# Minibinder mutations against a gamma-butyrobetaine hydroxylase-like domain

The target is a gamma-butyrobetaine hydroxylase-like N-terminal domain-containing protein from Planctomycetota.

Target sequence: MPTADPTDIFEASPSELGITWKDGHRSVYSLHHLRISCPCATCNDLRGKYGPLVINRDTIRLKGVEPTGRYALQLLWNDGHQTGIYAWEFLREICSCPECAKKGAAKS

Starting binder: RRLLRRRYSRNYDYYRRFFDEARRELGRDFRRDLRRLVERYFGRHFARGFEETIEEALRRRMSDEEIIDLLADEFGFPEDLLREFFREFGDRLR

Computed backbone of the complex, before any changes:
């Protein structure tokens, strides 16, 4: 699979972030999904100690969205968490849209 | 790169934490230790891109300053932290 190249980043809804990709695919992520998937060292340590992160899906919101260099997207959260630097390939990998989930889960 | 993104109040401490740990942890297998630390802080996709960028830059015999600029532009590392890192580890990276 070629590199994940974003073409646009948009607010899909008050609780969802959207990304369009160069290959034509559209990803829509709930903010909760993005927050519990944070790849930073702190979140990884917490997952290792306590299992899946516990984040309130009704109240979690973004305070900011900033590209970090050419390679990644920084997400700033209303819970004060700001160490999340999401590589574009990581974002493409965690896309949970019905098409991606169906293909990834296999139609066994 | 806009001045607002370089205010350091938002992510500077996280990058500083990464570099502080690097100074403590990088040993004889420098490249492997660095790859693992980048992966721990930023995930495997970021780490792969970082490692590939370094390898290509070294293959092209880029100067330390050229590599610093490249890493800041590609991955967002603050230049002052990168400069400190290269002052201590630049020769080892090569």
């Amino acid at each position: 699979m070629p590199t994940a190249d974003p073409t646009d980043i948009f607010e899909a809804s008050p609780s969802e972030l959207g990304i369009t990709w160069k290959d034509g695919h559209r990803s829509v992520y709930s903010l909760h999904h993005l927050r519990i998937s944070c790849p930073c060292a702190t979140c990884n340590d917490l997952r290792g100690k306590y299992g899946p992160l516990v984040i309130n899906r009704d109240t979690i919101r973004l305070k900011g969205v900033e590209p970090t260099g050419r390679y990644a997207l920084q997400l700033l959260w209303n819970d004060g968490h700001q160490t999340g630097i999401y590589a574009w390939e990581f974002l493409r990998e965690i896309c949970s849209c019905p098409e991606c989930a169906k293909k990834g889960a296999a139609k066994s | 790169r806009r001045l607002l993104r370089r205010r350091y109040s938002r992510n500077y401490d996280y990058y500083r934490r990464f570099f502080d740990e690097a100074r403590r942890e990088l040993g004889r297998d420098f490249r492997r230790d660095l790859r693992r630390l980048v992966e721990r802080y930023f995930g495997r996709h970021f780490a792969r891109g970082f490692e590939e960028t370094i390898e290509e830059a070294l293959r092209r015999r880029m100067s330390d300053e050229e590599i610093i600029d490249l890493l800041a532009d590609e991955f967002g590392f603050p230049e002052d932290l990168l400069r400190e890192f290269f002052r201590e580890f630049g020769d080892r990276l090569r």

All structures and binding effects here are computed, not measured in a laboratory.

## R5E

With R5E, the binder's predicted affinity is preserved. This loop position makes no lasting target contact as arginine or glutamate, which probably explains why reversing its charge matters little. The starting design remains the baseline.

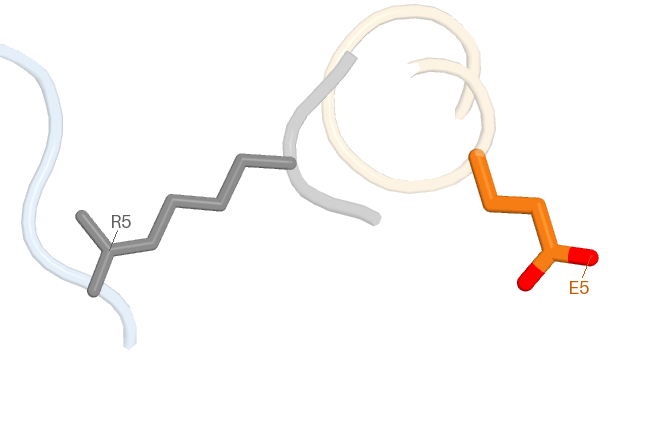
R5E, with the old binder laid onto the new pose, the old side chain gray and the new orange; target residues, blue in other close-ups, are too distant to draw. These views use one predicted model apiece and draw its polar contacts as dashes; the text follows the consensus of the predictions, so the two can differ.

## N11H/F42A

For predicted binding, N11H/F42A is highly detrimental. In the baseline, loop residue N11 hydrogen-bonds to and rests against target Q74, while F42 in helix 2 leans on target I85. The variant cannot be placed reliably on the target, so its contacts are unknown, and this pair alone cannot assign blame. Neither mutation is kept.

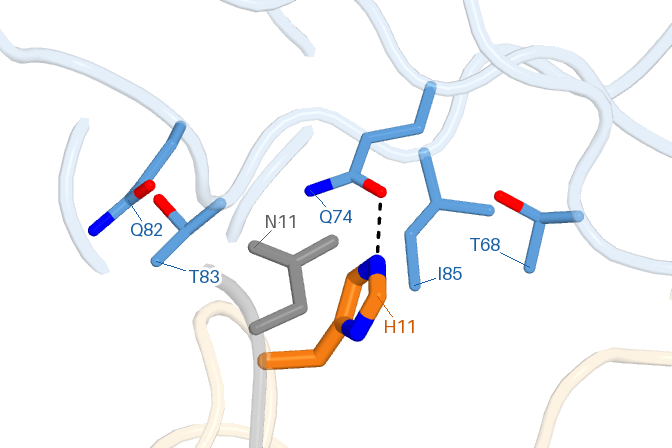
N11H beside target T68, Q74, Q82, T83 and I85.

## F42S

The F42S variant is predicted to bind far more weakly than the baseline. A small polar serine replaces the ring that meets target I85, and no dependable binding arrangement emerges. Position 42 appears to need hydrophobic bulk, so F42A could have been enough to cause the previous loss. F42 stays.

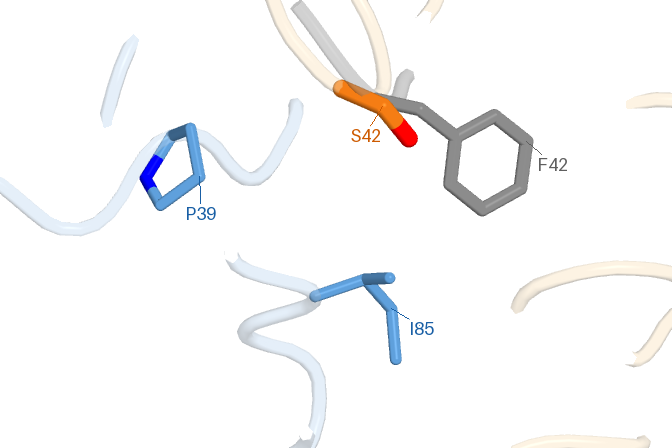
F42S with target P39 and I85.

## Y15G

Y15G, in the binder's helix 1, strongly disfavors modelled binding. Y15 also lies against target I85, and without it the binder's placement becomes uncertain. Glycine removes the aromatic surface and tends to destabilize helices, so either effect could be responsible. The baseline keeps Y15.

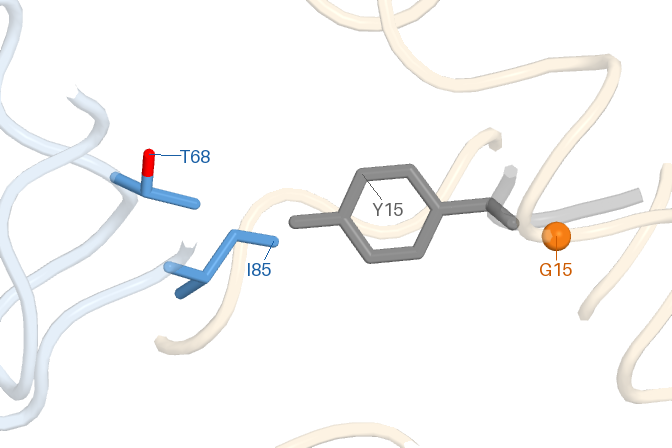
Y15G with target T68 and I85.

## H45R

Mutation: H45R. Predicted hold on the target: much looser. H45 in helix 3 nestles against target E89, F90 and E93, hydrogen-bonding to both glutamates. Arginine might seem suited to these acidic neighbors, yet it yields no convincing complex. The compact ring's fit probably matters more than positive charge, and H45 is retained.

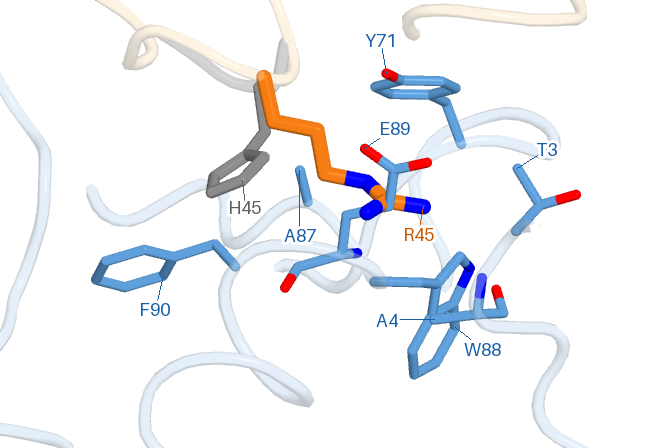
H45R laid onto the earlier design's pose, with target residues including Y71, A87, E89 and F90.

## E84D

Where E84D is made, computed affinity holds steady. The mutation shortens an acidic side chain in the binder's helix 5, and neither version engages the target consistently. The baseline is unchanged.

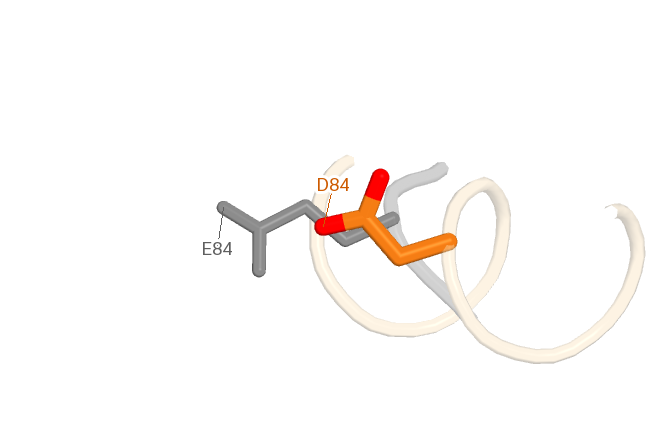
E84D, with no target residue near enough to show.

## R7H/E55R

As far as predicted binding goes, R7H/E55R is neutral. Binder positions 7, in a loop, and 55, in helix 3, lack stable target contacts before and after, so their charges seem unimportant here. Neither mutation carries forward.

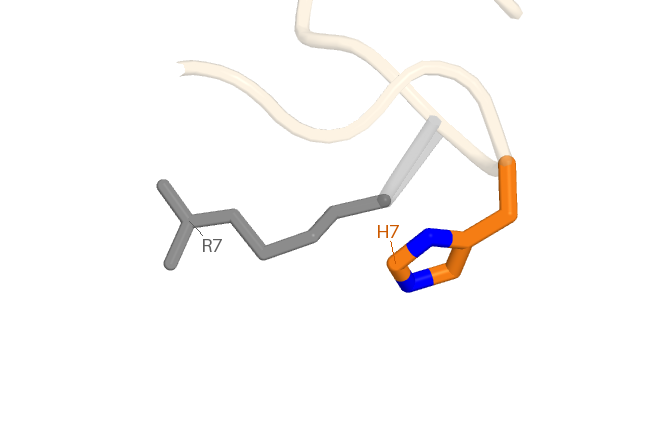
R7H, with the old binder laid onto the new pose and no target residue in drawing range.

## L37V

The L37V variant is expected to bind more strongly than the baseline. Neither leucine nor valine at this helix 2 position holds a target contact, and the hydrogen bond from binder R17 to target T42 disappears. The contacts do not explain the gain, though a shift in the binder's internal packing is possible. L37V enters the baseline.

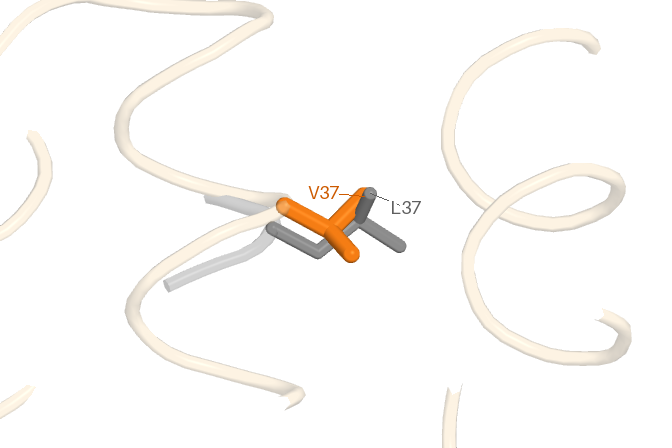
L37V, with no target residue close enough to draw.

## Y41F

Y41F, in helix 2, has a neutral influence on predicted binding. Both rings sit against target A41, suggesting that the tyrosine hydroxyl is dispensable. Binder R17 regains its hydrogen bond to target T42 without evident benefit. Y41 stays.

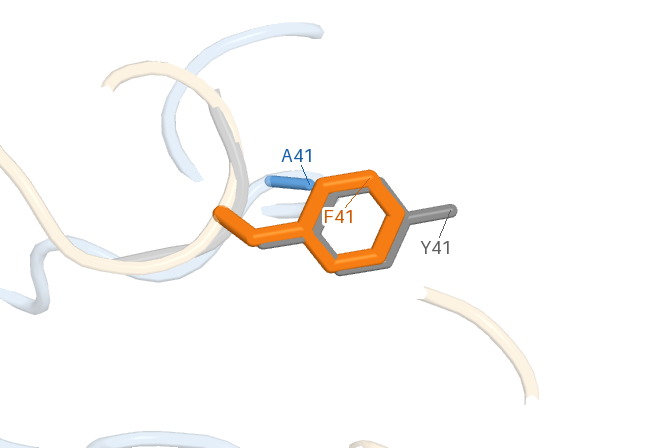
Y41F next to target A41.

## F89Y

Mutation: F89Y. Modelled hold on the target: neither tighter nor looser. Binder position 89 in helix 5 has no persistent target contact with or without the added hydroxyl. The mutation is not kept.

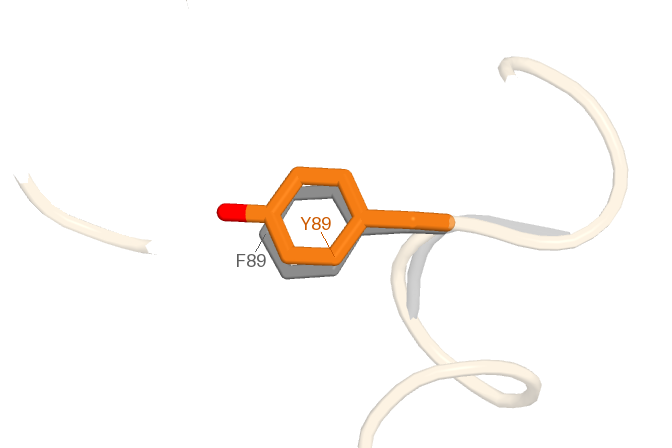
Binder mutation F89Y, with the target too distant to show.

## R40W

With R40W, predicted affinity climbs. R40 in helix 2 touches target A41, forms a salt bridge with target D45, and hydrogen-bonds through its backbone to target A41 and N44. Tryptophan keeps those backbone bonds, trades the salt bridge for a hydrogen bond, and spreads across all three target residues.

Elsewhere, binder Y14 gains packing against target A41, and binder R17 again bonds to target T42. Covering this target helix with a broad ring seems worth more than the charge pair. R40W joins L37V in the baseline.

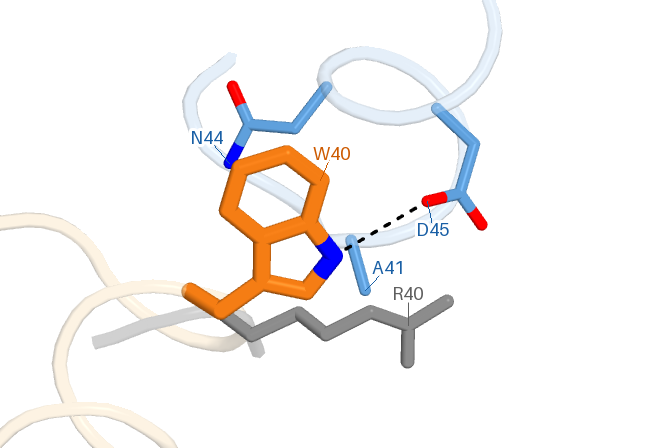
R40W with target A41, N44 and D45.

## R2Y

For computed binding, R2Y is neutral. Neither residue at this loop position near the binder's N terminus settles against the target, so the added ring apparently finds nothing to cover. The baseline stands.

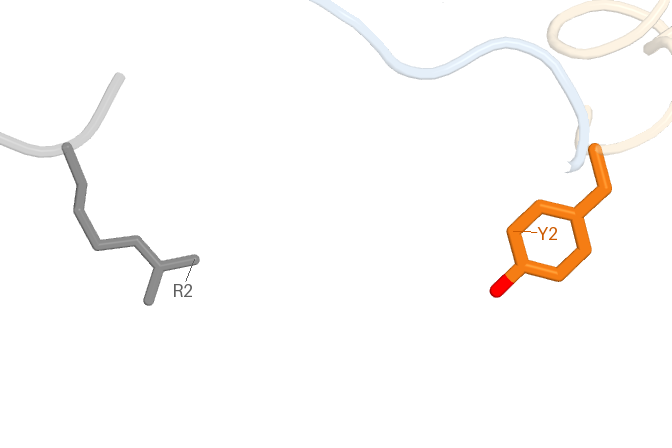
R2Y, with the old binder laid onto the new pose and no target residue near enough to draw.

## R7Y/W40R

The R7Y/W40R variant's predicted binding is far weaker than the baseline's. Binder position 7 still has no steady partner on the target. Arginine at 40 restores the salt bridge to target D45 and still touches target A41, but loses the backbone hydrogen bonds and the packing against target N44 and D45. Binder Y14 also stops packing against target A41. The reversion is the likelier cause, given the gain from R40W alone, although R7Y may contribute. Both are dropped.

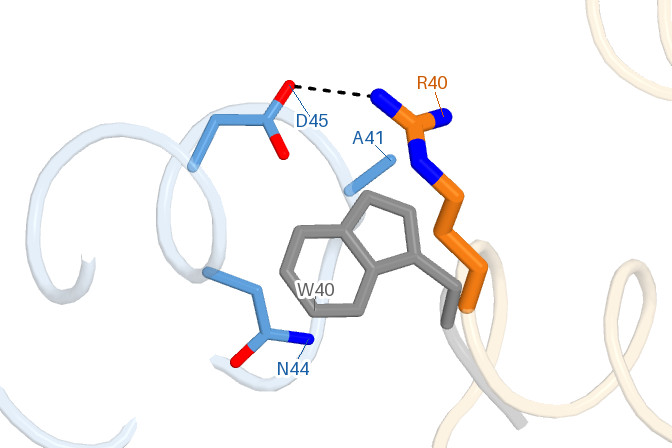
W40R with target A41, N44 and D45.

## D73H

D73H, in the binder's helix 4, neither favors nor disfavors predicted binding. Aspartate and histidine both only graze target G69 and R70, so there appears to be little to lose in this baseline. D73 remains.

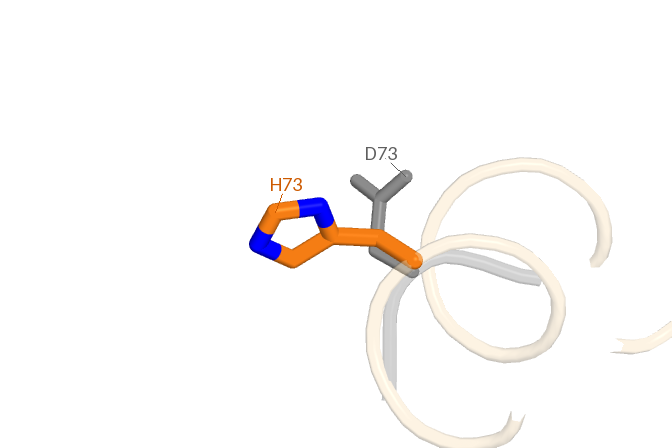
D73H, with no target residue close enough to be drawn.

## R7Q/E74R

Mutations: R7Q/E74R. Predicted hold on the target: tighter. E74 in helix 4 packs against target R70 and Y71, bonds backbone to backbone with both, and forms a salt bridge with that arginine. R74 keeps the backbone bonds and the packing on target Y71, and adds a hydrogen bond to it, while placing a like charge near target R70.

Binder D73 now packs against target R70 and takes over the salt bridge, which may offset the repulsion. Binder Y15 gains a hydrogen bond to target T68, while binder Y14 loses its packing on target A41. Position 7 remains without a lasting contact, so E74R is the more plausible contributor, but it is not tested alone. Both mutations enter the baseline.

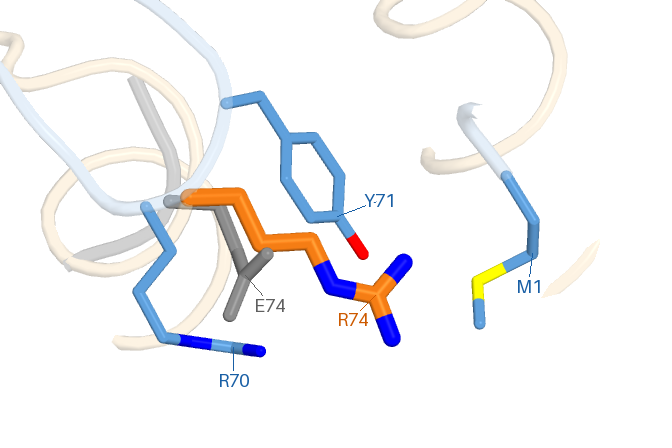
E74R with target M1, R70 and Y71.

## W40M/H45Y

Where W40M/H45Y is made, expected affinity falls sharply. M40 retains only the backbone bond to target A41, giving up tryptophan's packing across target A41, N44 and D45 and the backbone bond to N44. Binder R17 also loses its bond to target T42.

Y45 preserves histidine's contacts with target E89, F90 and E93 and adds a backbone hydrogen bond to target Y71. This points toward W40M as the cause, though a cost from the larger ring at 45 cannot be excluded. Neither is kept.

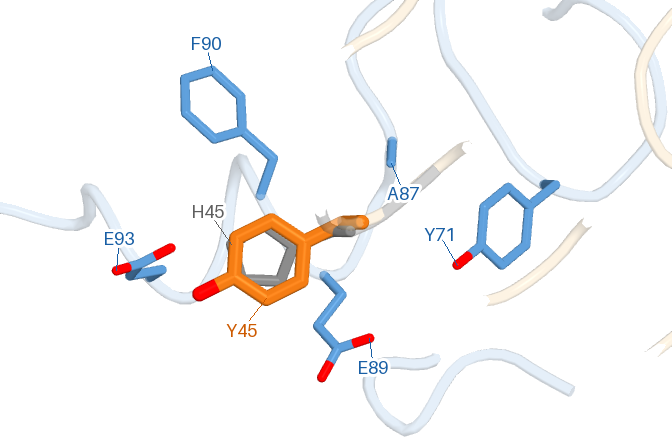
H45Y with target Y71, A87, E89, F90 and E93.

## A72G/F75K

As far as modelled binding goes, A72G/F75K is severely detrimental. In the baseline's helix 4, A72 just brushes target G69 and F75 rests on target Y71. The variant has no trustworthy placement. Lysine puts a charge where an aromatic contact was, and glycine may loosen the helix, but their effects cannot be separated. The baseline is unchanged.

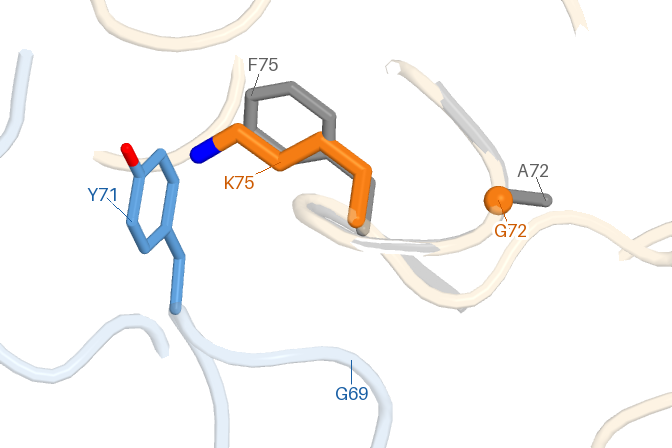
F75K and A72G laid onto the earlier design's pose, with target G69 and Y71.

## Y14K/F75L

The Y14K/F75L variant is computed to bind far more weakly than the baseline. Y14 in helix 1 lies against target C40 and T83 and hydrogen-bonds to the backbone of target A41, while F75 meets target Y71. With both rings replaced, the complex is too uncertain to show new contacts. Both variants lacking F75 fare badly, which suggests that its ring matters, but each carries a second mutation that could account for the loss. Neither mutation is adopted.

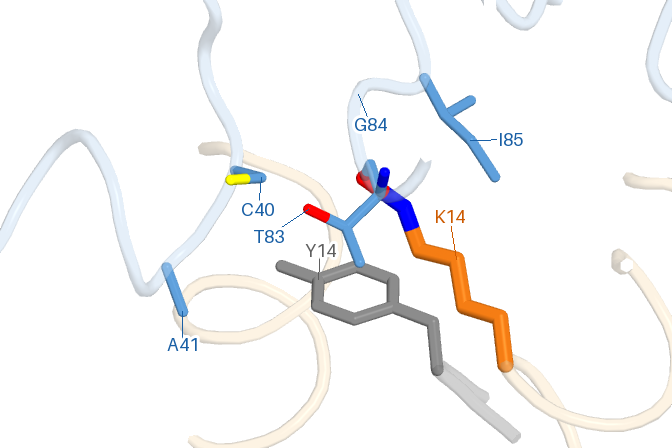
Y14K with target C40, A41, T83, G84 and I85.

## Final design

The best design carries R7Q/L37V/R40W/E74R. It is predicted to bind far better than the start, with a confidently modelled interface.

Final binder: RRLLRRQYSRNYDYYRRFFDEARRELGRDFRRDLRRVVEWYFGRHFARGFEETIEEALRRRMSDEEIIDLLADRFGFPEDLLREFFREFGDRLR

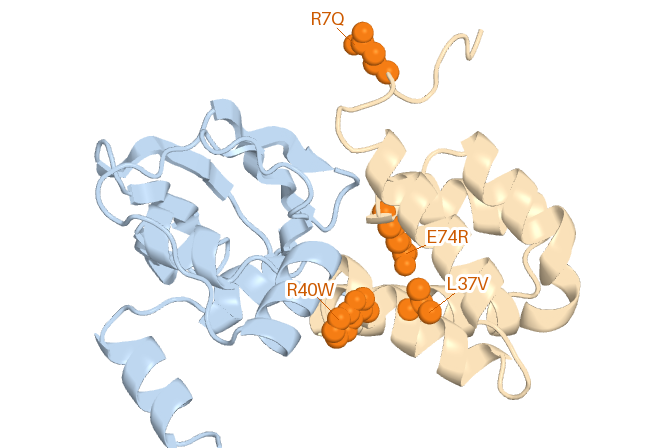
The final complex, with the target pale blue, the binder pale orange and side chains that differ from the start as orange spheres.

## What this target wants

The predictions favor aromatic cover around target I85, supplied by binder Y15, F42 and F46, with single mutations supporting the first two. They also favor tryptophan at binder position 40, spanning target A41, N44 and D45. Neighboring position 41 accepts tyrosine or phenylalanine. Against target E89, F90 and E93, histidine at binder position 45 is preferred to arginine.

At the target loop bearing R70 and Y71, the favored arrangement combines backbone hydrogen bonds with binder D73, R74 and F75. The case for R74, and for rings at binder positions 14 and 75, rests on paired mutations. Valine at binder position 37 is favored for reasons the contacts do not reveal.

The predictions argue against shrinking the interface aromatics or choosing side chains by opposite charge alone. The substitutions tried at noncontacting binder positions 2, 5, 55, 84 and 89 offer little.